Computed Interface Effects of Residue Replacements in a Nanobody Against a GLPGLI Family Protein

The target was a GLPGLI family protein, and the binder was a nanobody; residues are numbered sequentially along each chain.

Target sequence: MLRGTLYYIFFSFVISTAFYSTVYGQTKLSIDDKLLQDSIYKSNKKKVLNFSMKEFDALFFEYFEKKNDASLIMTKPQFYNYTVQIATFSDRLAALYPEQKQVAEENKARWLSESYEDYLEYKASQKK

Starting nanobody sequence: QVQLVESGGGSVQAGGSLRLSCAASGQTSTIFKMGWFRQAPGKEREGVAALSTSSGRTYYADSVKGRFTVSLDNAKNTVYLQMNSLKPEDTALYYCAATSSFVIQLLVPSEYAYWGQGTQVTVSA

Co-folded model of the target and the binder:
């Protein structure tokens, strides 16, 4: 499962219908953005590492509802507030499901690598 | 090792209803999310609905919101898709899918590791 899941996640990122995000790829995070991410991490770390699955699901589903809402563009702080908390929860998932630890660590890195500029390009390409 | 078996497909007139079932078996304790996908002839497979197995939260594609309802019966390891107010454009092969807690997107087929064989839904005008 872990090997198959790893290939699926990597492969799906390459061939996803979010082609723009895949081709655009990894816009480097600015120093200011990394500092904002670090601030959000420090502010939320204790809370997120104690999330139940229900609390995490609420955050996770809310993010996708907002990301895919054509009438809404999140601000940079709002966007990173979601992605940094989701990334932080991956540490808890790794602890709870040791057999999936490597995939959790890779997903954490993917969540932290998505820049606000990547998000804006996604919104422009999706229109809805 | 998870097996998914869909049932409940069929033919119905526009405006009608169908209820699809997806029975999960095997190592189902690793499943964090389940979803319904569909593929019409000549089109790409698309996400219809997703459900968290831990909280019961749901998410729907805009094209089905308000008409379709996904639900889970944990005692039976079965997810359902209630489809109301069906339209001819809902005609498709419907798939149940399941995945671990590591999805990046809710309604993207490549995020799901386990798939059923599909059940046909045909909606006539």
């Amino acid at each position: 499962m872990l090997r198959g899941t790893l290939y699926y996640i990597f492969f799906s990122f390459v061939i996803s219908t979010a082609f723009y995000s895949t081709v655009y790829g990894q816009t480097k995070l600015s120093i200011d953005d990394k500092l904002l991410q670090d601030s959000i991490y420090k502010s939320n770390k204790k809370k997120v590492l104690n999330f139940s699955m229900k609390e995490f699901d609420a955050l996770f589903f809310e993010y996708f509802e907002k990301k895919n809402d054509a009438s809404l563009i999140m601000t940079k702080p709002q966007f990173y507030n979601y992605t940094v908390q989701i990334a932080t929860f991956s540490d808890r998932l790794a602890a709870l499901y040791p057999e999936q630890k490597q995939v959790a660590e890779e997903n954490k890195a993917r969540w932290l690598s998505e820049s606000y500029e990547d998000y804006l390009e996604y919104k422009a390409s999706q229109k809805k | 090792q998870v097996q998914l078996v869909e049932s409940g497909g069929g033919s119905v007139q526009a405006g009608g209803s169908l209820r699809l079932s997806c029975a999960a078996s095997g190592q189902t304790s690793t499943i964090f999310k389940m979803g319904w996908f569909r593929q019409a002839p000549g089109k790409e497979r698309e996400g219809v609905a997703a459900l968290s197995t831990s909280s019961g939260r749901t998410y729907y594609a805009d094209s089905v919101k308000g008409r379709f309802t996904v639900s889970l019966d944990n005692a039976k390891n079965t997810v359902y898709l209630q489809m109301n107010s069906l339209k001819p454009e809902d005609t498709a092969l419907y798939y149940c899918a399941a995945t671990s807690s590591f999805v990046i997107q809710l309604l993207v087929p490549s995020e799901y590791a386990y798939w059923g064989q599909g059940t046909q839904v045909t909606v006539s005008a």

No laboratory measurement was made: the structures were predicted by a model, and each effect was called from that model's own confidence in the interface.

1. The first mutant carried S29V + F102V and strongly outperformed the starting design in silico, so it became the working design. Residue 29, in CDR1, had no steady target contact before or after. In CDR3, binder Phe102 had rested on target Leu93 and Gln100, whereas Val102 sat against Met53, Phe56 and Leu93. The smaller apolar side chain may have suited this greasy patch better. Elsewhere, binder Glu111 gained a salt bridge with target Arg110, while Arg57 lost one with Glu65. The pair was not separated.

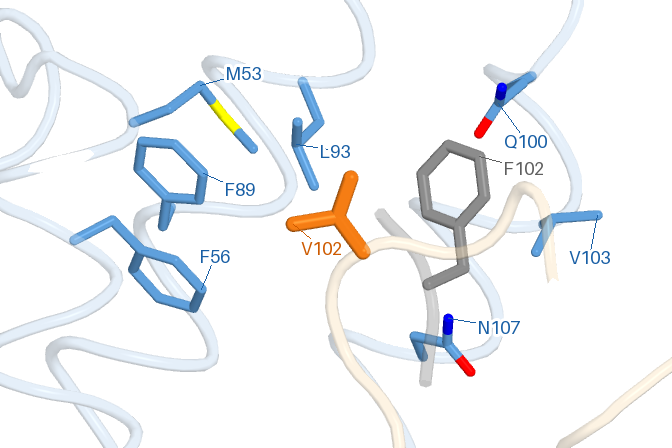
Close-up of F102V near target residues Met53, Leu93 and Gln100, with the old side chain in gray, the new one in orange and the target's residues in blue. Each close-up shows one of several predicted models, with close polar atoms joined by dashes; the text counts only contacts that most of the models share.

2. The next mutant combined F32A in CDR1 with S100Y in CDR3. It underperformed the working design in silico and was set aside. Binder Phe32 had packed against target Met53 and Tyr97; Ala32 reached neither, probably because its side chain was too small. Ser100 had made a backbone hydrogen bond to target Gln100, but Tyr100 only grazed that residue. The backbone bond from binder Val103 to Asn107 also disappeared.

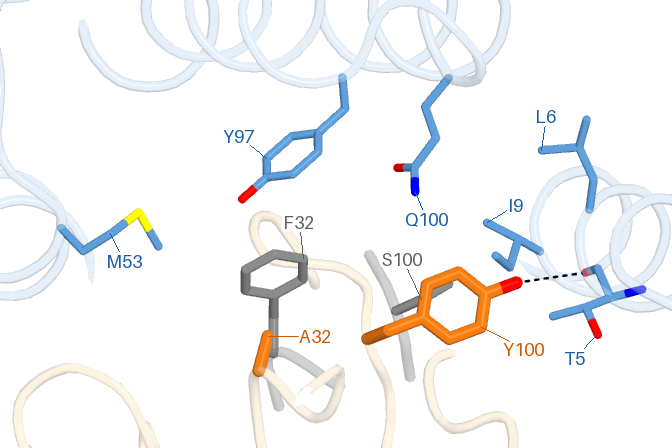
Close-up of S100Y and F32A, with target residues Met53, Tyr97 and Gln100 among those drawn.

3. S54N + L106I came next, and the modelled interaction became much weaker; the working design stayed as it was. The direct contacts hardly changed. Asn54 in CDR2 still touched target Met53, and Ile106 in CDR3 still lay against Phe60, Phe61 and Phe64. The recorded loss was a salt bridge between binder Lys33 and target Asp57, which may have contributed but does not clearly account for so large a drop.

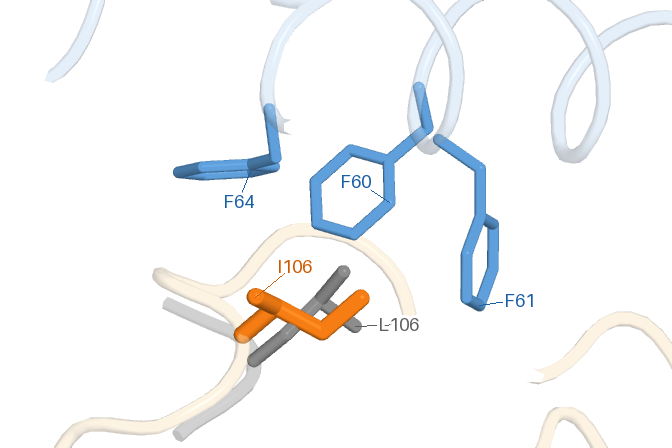
Close-up of L106I beside target residues Phe60, Phe61 and Phe64.

4. At the same two positions, S54K + L106F was then tried. This mutant was predicted to be strongly harmful and was not kept. Lys54 still touched target Met53, but Phe106 kept only Phe60 of the three phenylalanines that Leu106 had covered. The pose shifted, and binder Lys33 lost its contacts with Asp57, Phe60 and Phe61. The larger ring may have fitted poorly in the space Leu106 had filled, although Lys54 could also have played a part.

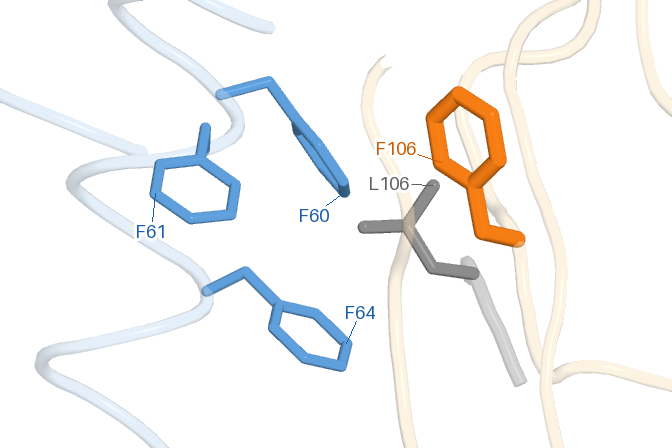
Close-up of L106F beside target residues Phe60, Phe61 and Phe64.

5. The mutant with R57M in CDR2 and V103M in CDR3 was more likely to bind, by the model, and replaced the working design. Met57 kept the contacts of Arg57 with target Asp57, Ala58 and Phe61. Val103 had touched Phe56 and Trp111; Met103 held both and added Ile86, Ser90 and Asn107, while its backbone hydrogen bond moved from Asn107 to Trp111. The longer apolar side chain plausibly allowed this wider reach, but the share owed to each replacement is unknown.

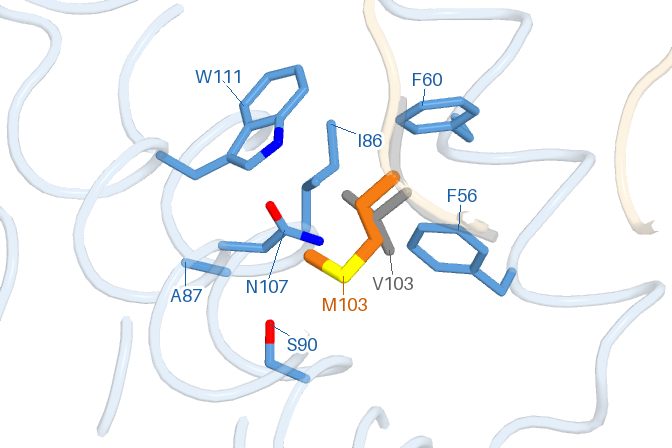
Close-up of V103M among target residues Phe56, Ile86, Ser90, Asn107 and Trp111.

6. F32L + L106V was predicted to be harmful, and the working design was retained. Leu32 kept target Tyr97 but lost Met53, while Val106 lost steady contact with all three phenylalanines. The pose also shifted: binder Met103 gained Phe60 and Phe89, but Lys33 gave up Phe60 and Phe61 for a salt bridge with Asp57. Both new side chains were smaller than the old ones, which may explain the lost contact.

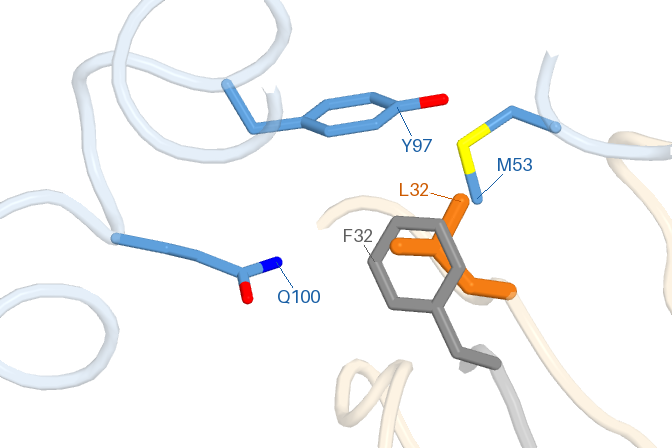
Close-up of F32L near target residues Met53, Tyr97 and Gln100.

7. Two neighbors in CDR1 changed together in F32S + K33W, a mutant far less likely to bind, by the model; it was dropped. Ser32 lost the packing of Phe32 on target Met53 and Tyr97. Trp33 still lay on Phe60 and Phe61, as Lys33 had. The pose shifted, and contacts made by binder Ser100, Val102 and Lys65 were lost. Replacing a large apolar side chain with a small polar one at position 32 is a plausible cause, but a poor fit of Trp33 cannot be excluded.

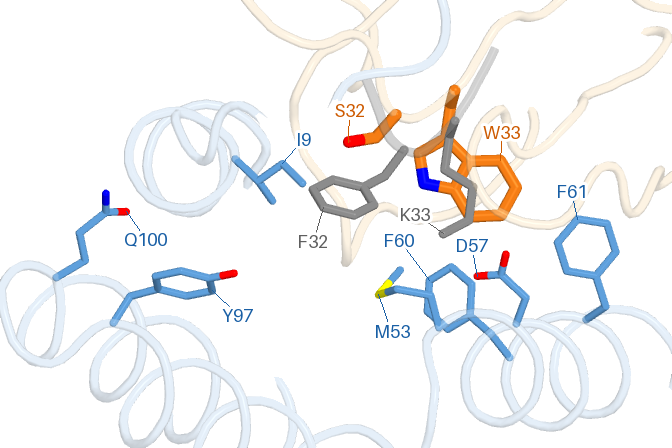
Close-up of K33W and F32S, with target residues Met53, Phe60, Phe61 and Tyr97 among those drawn.

8. S52Y in CDR2 was paired with M103L in CDR3, and the mutant underperformed the working design by a wide margin in silico. It was not carried forward. Ser52 had hydrogen-bonded to target Asp57 and touched Phe61, while Met103 had covered Phe56, Ile86, Ser90, Asn107 and Trp111. The model did not settle on a reliable placement for the mutant, so no new contacts can be read. Tyr may have been too bulky where Ser had fitted.

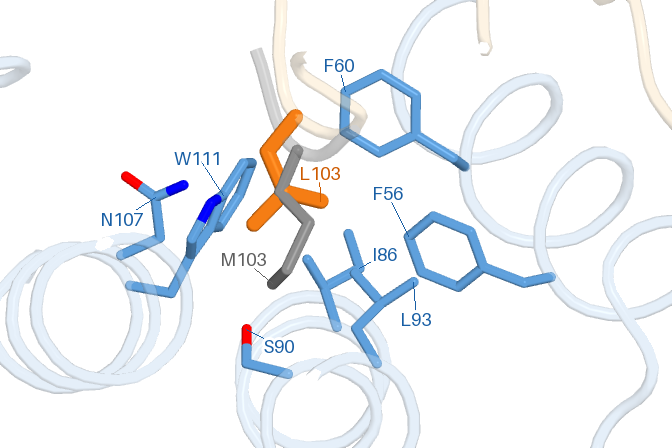
Close-up of M103L, with target residues Phe56, Ile86, Asn107 and Trp111 among those drawn.

9. With M103I + L106F, both in CDR3, the modelled interaction became much weaker, and the working design stood. Ile103 kept target Phe56, Ile86 and Trp111 and gained Phe60 and Leu93, but lost Ser90, Asn107 and the backbone hydrogen bond to Trp111. Phe106 lost Phe64. Binder Lys33 again left Phe60 and Phe61 for Asp57. Changes in side-chain shape and size may have disturbed the packing, though the pair hides which mattered more.

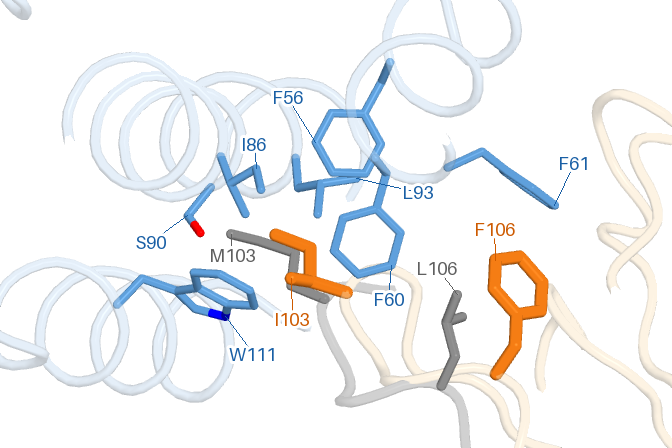
Close-up of M103I and L106F, with target residues Phe56, Phe60, Phe61, Ile86 and Trp111 among those drawn.

10. The CDR2 mutant S55E + Y59I was predicted to be harmful and went no further. Glu55 still touched target Lys54 but lost the packing and hydrogen bond that Ser55 had made with Asp57; two negative charges would be expected to repel. Ile59 kept Phe61, Phe64 and Glu65, yet lost the side-chain hydrogen bonds of Tyr59 to Asn68 and to the backbone of Phe64. New contacts from binder Lys33, Ser52 and Ser54 to Asp57 did not offset this in the prediction.

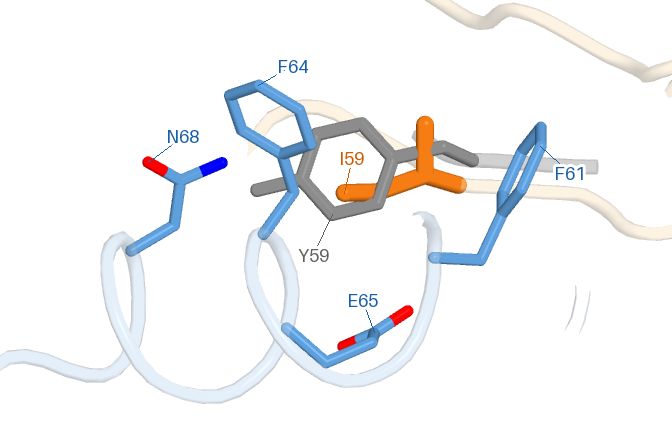
Close-up of Y59I near target residues Phe61, Phe64, Glu65 and Asn68.

11. F32V + S110T was also less likely to bind than the working design, by the model, and was discarded. Position 110, in CDR3, had no steady target contact with either side chain. Val32, however, lost target Met53 and Tyr97, which fits its smaller size. Binder Met103 exchanged Trp111 for Phe89, and Ser54 exchanged Met53 for a hydrogen bond to Asp57. The silent position 110 makes F32V the likelier cause without proving it.

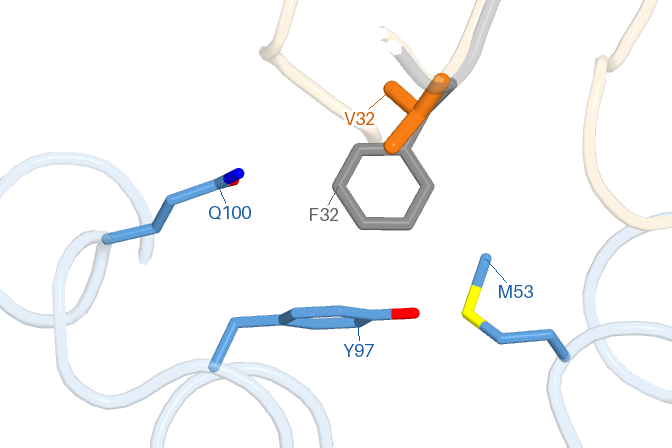
Close-up of F32V near target residues Met53, Tyr97 and Gln100.

12. S52Y returned in S52Y + T58M, both in CDR2, and the mutant was predicted to be strongly harmful. The working design was unchanged. Ser52 had bonded to target Asp57 and touched Phe61, which Thr58 had merely brushed. No dependable placement emerged for the mutant, so its contacts cannot be compared. Both new side chains were larger, and crowding is a reasonable inference.

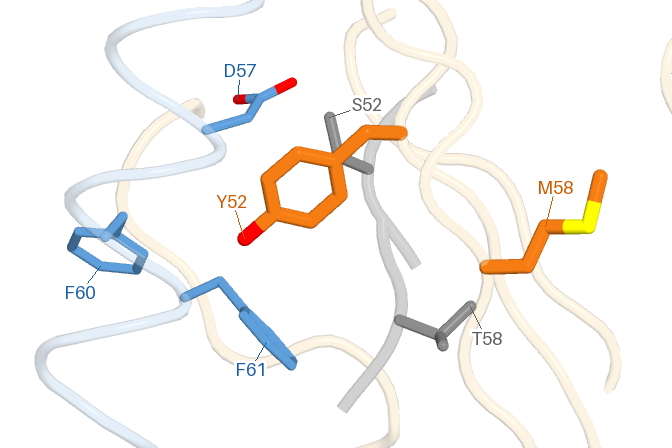
Close-up of S52Y and T58M near target residues Asp57, Phe60 and Phe61.

13. V102G + L106D, in CDR3, strongly underperformed the working design in silico and was rejected. Val102 had covered target Met53, Phe56 and Leu93, and Leu106 had covered Phe60, Phe61 and Phe64. The model could not place this mutant reliably. Gly offers no side chain for packing, and a charged Asp is poorly suited to three phenylalanines, so either replacement could have been damaging.

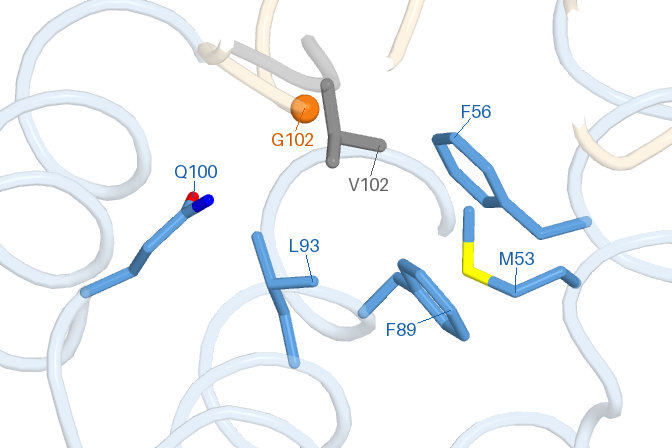
Close-up of V102G, the mutant laid onto the earlier design's pose, with target residues Met53, Phe56 and Leu93 among those drawn.

14. F32I in CDR1 was joined with E111L in CDR3, and the modelled interaction became much weaker; the mutant was not adopted. Ile32 made no steady target contact, losing Met53 and Tyr97. Leu111 could not keep the salt bridge of Glu111 with target Arg110, since it carries no charge. The pose shifted, and the backbone hydrogen bonds from binder Ser100 to Gln100 and Met103 to Trp111 were lost.

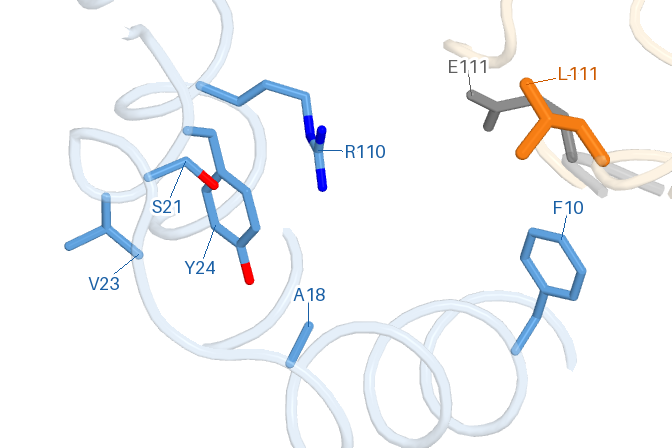
Close-up of E111L, with target residues Phe10, Tyr24 and Arg110 among those drawn.

15. The mutant F32Y + S52A was predicted to be harmful, leaving the working design in place. Tyr32 stayed on target Met53 but lost Tyr97. Ala52 still touched Phe61 and Asp57 but, lacking a hydroxyl, lost the hydrogen bond of Ser52 to Asp57. Binder Ser54 gained a bond to Asp57, and Met103 exchanged Ile86 for Phe89. The drop cannot be assigned to one position.

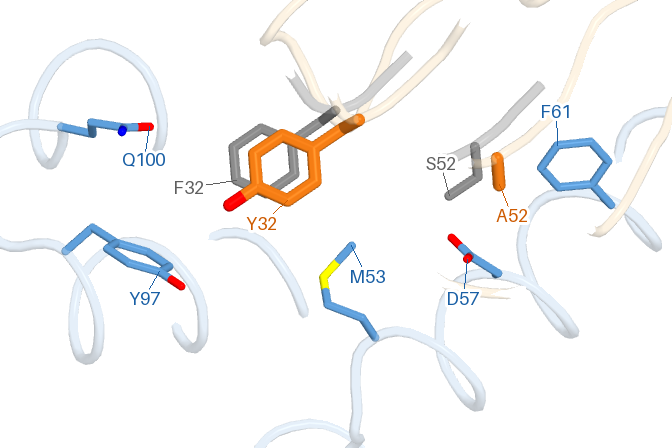
Close-up of F32Y and S52A, with target residues Met53, Asp57, Phe61 and Tyr97 among those drawn.

16. K33Y in CDR1 and I104L in CDR3 gave a mutant that strongly outperformed its parent in silico and became the new working design. Tyr33 kept target Phe60 and Phe61 and hydrogen-bonded to Asp57, combining aromatic and polar character in a way that plausibly suited this mixed site. Ile104 had only skimmed Phe60 and Phe64; after a shift in pose, Leu104 packed against Arg110, Trp111 and Glu114. Binder Thr30 gained Tyr97 and a backbone hydrogen bond to Gln100, and Phe32 gained Leu93. The two replacements were not tested apart.

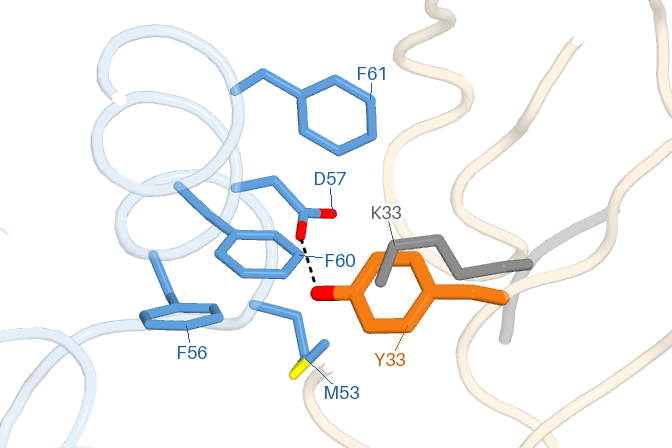
Close-up of K33Y near target residues Met53, Phe56, Asp57, Phe60 and Phe61.

17. Y33E + S100G was far less likely to bind, by the model, and the working design was kept. Glu33 merely skimmed target Phe60 and Phe61 and lost the hydrogen bond of Tyr33 to Asp57, as might be expected when a negative charge replaces an aromatic ring beside an acidic residue. Position 100 had made only slight contacts in either form. The pose shifted, and binder Phe32 lost Leu93.

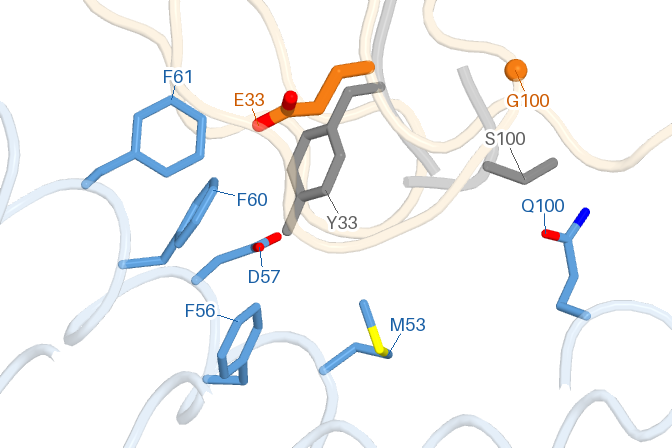
Close-up of Y33E and S100G, with target residues Asp57, Phe60, Phe61 and Gln100 among those drawn.

18. T30V + L104V was predicted to be strongly harmful and was not carried forward. Val30 still touched target Tyr97, but its backbone hydrogen bond to Gln100 was gone. Val104 lost Arg110, Trp111 and Glu114 and only brushed Phe60 and Phe64, perhaps because its side chain was shorter than that of Leu. The pose shifted, and the hydrogen bond from binder Ser101 to Asn107 was lost.

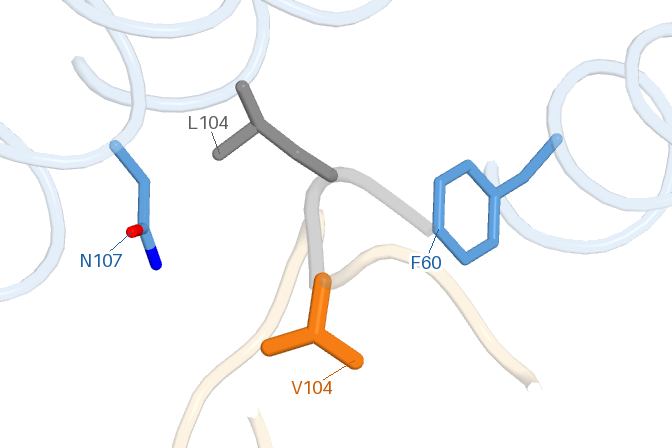
Close-up of L104V, the old binder laid onto the new pose, with target residues Phe60 and Asn107 drawn.

The best design overall was therefore the mutant from paragraph 16, which carried S29V + K33Y + R57M + F102V + V103M + I104L relative to the start and was predicted to be far better than it.

Best nanobody sequence: QVQLVESGGGSVQAGGSLRLSCAASGQTVTIFYMGWFRQAPGKEREGVAALSTSSGMTYYADSVKGRFTVSLDNAKNTVYLQMNSLKPEDTALYYCAATSSVMLQLLVPSEYAYWGQGTQVTVSA

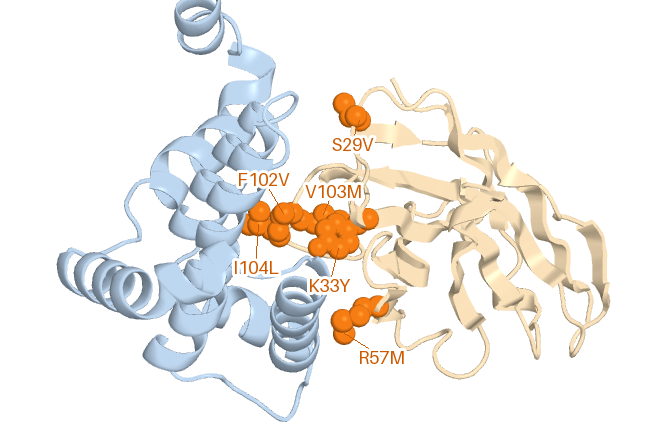
The whole complex, with the target in pale blue, the binder in pale orange and the side chains that differ from the start as orange spheres.

For this target, the predictions favored a binder that covers a hydrophobic helical surface while answering its charged and polar residues. Binder position 106 faced target Phe60, Phe61 and Phe64, and Leu was never bettered there: Ile, Val, Phe and Asp all appeared in weaker mutants. Position 32 favored Phe against Met53 and Tyr97; six substitutes, Tyr included, accompanied losses. Position 33 appeared best served by Tyr, which met both the phenylalanines and Asp57, while Trp and Glu occurred in much weaker mutants. In CDR3, Val102, Met103 and Leu104 formed the favored apolar set, and Glu111 suited Arg110. In CDR2, small polar Ser at 52 and 55 suited the surroundings of Asp57, and Tyr59 added hydrogen bonds to its packing. The features to avoid were bulk at position 52, added negative charge near Asp57, and a charged or undersized side chain facing the phenylalanines. Because every mutant carried two replacements, these preferences remain predicted tendencies, not isolated effects.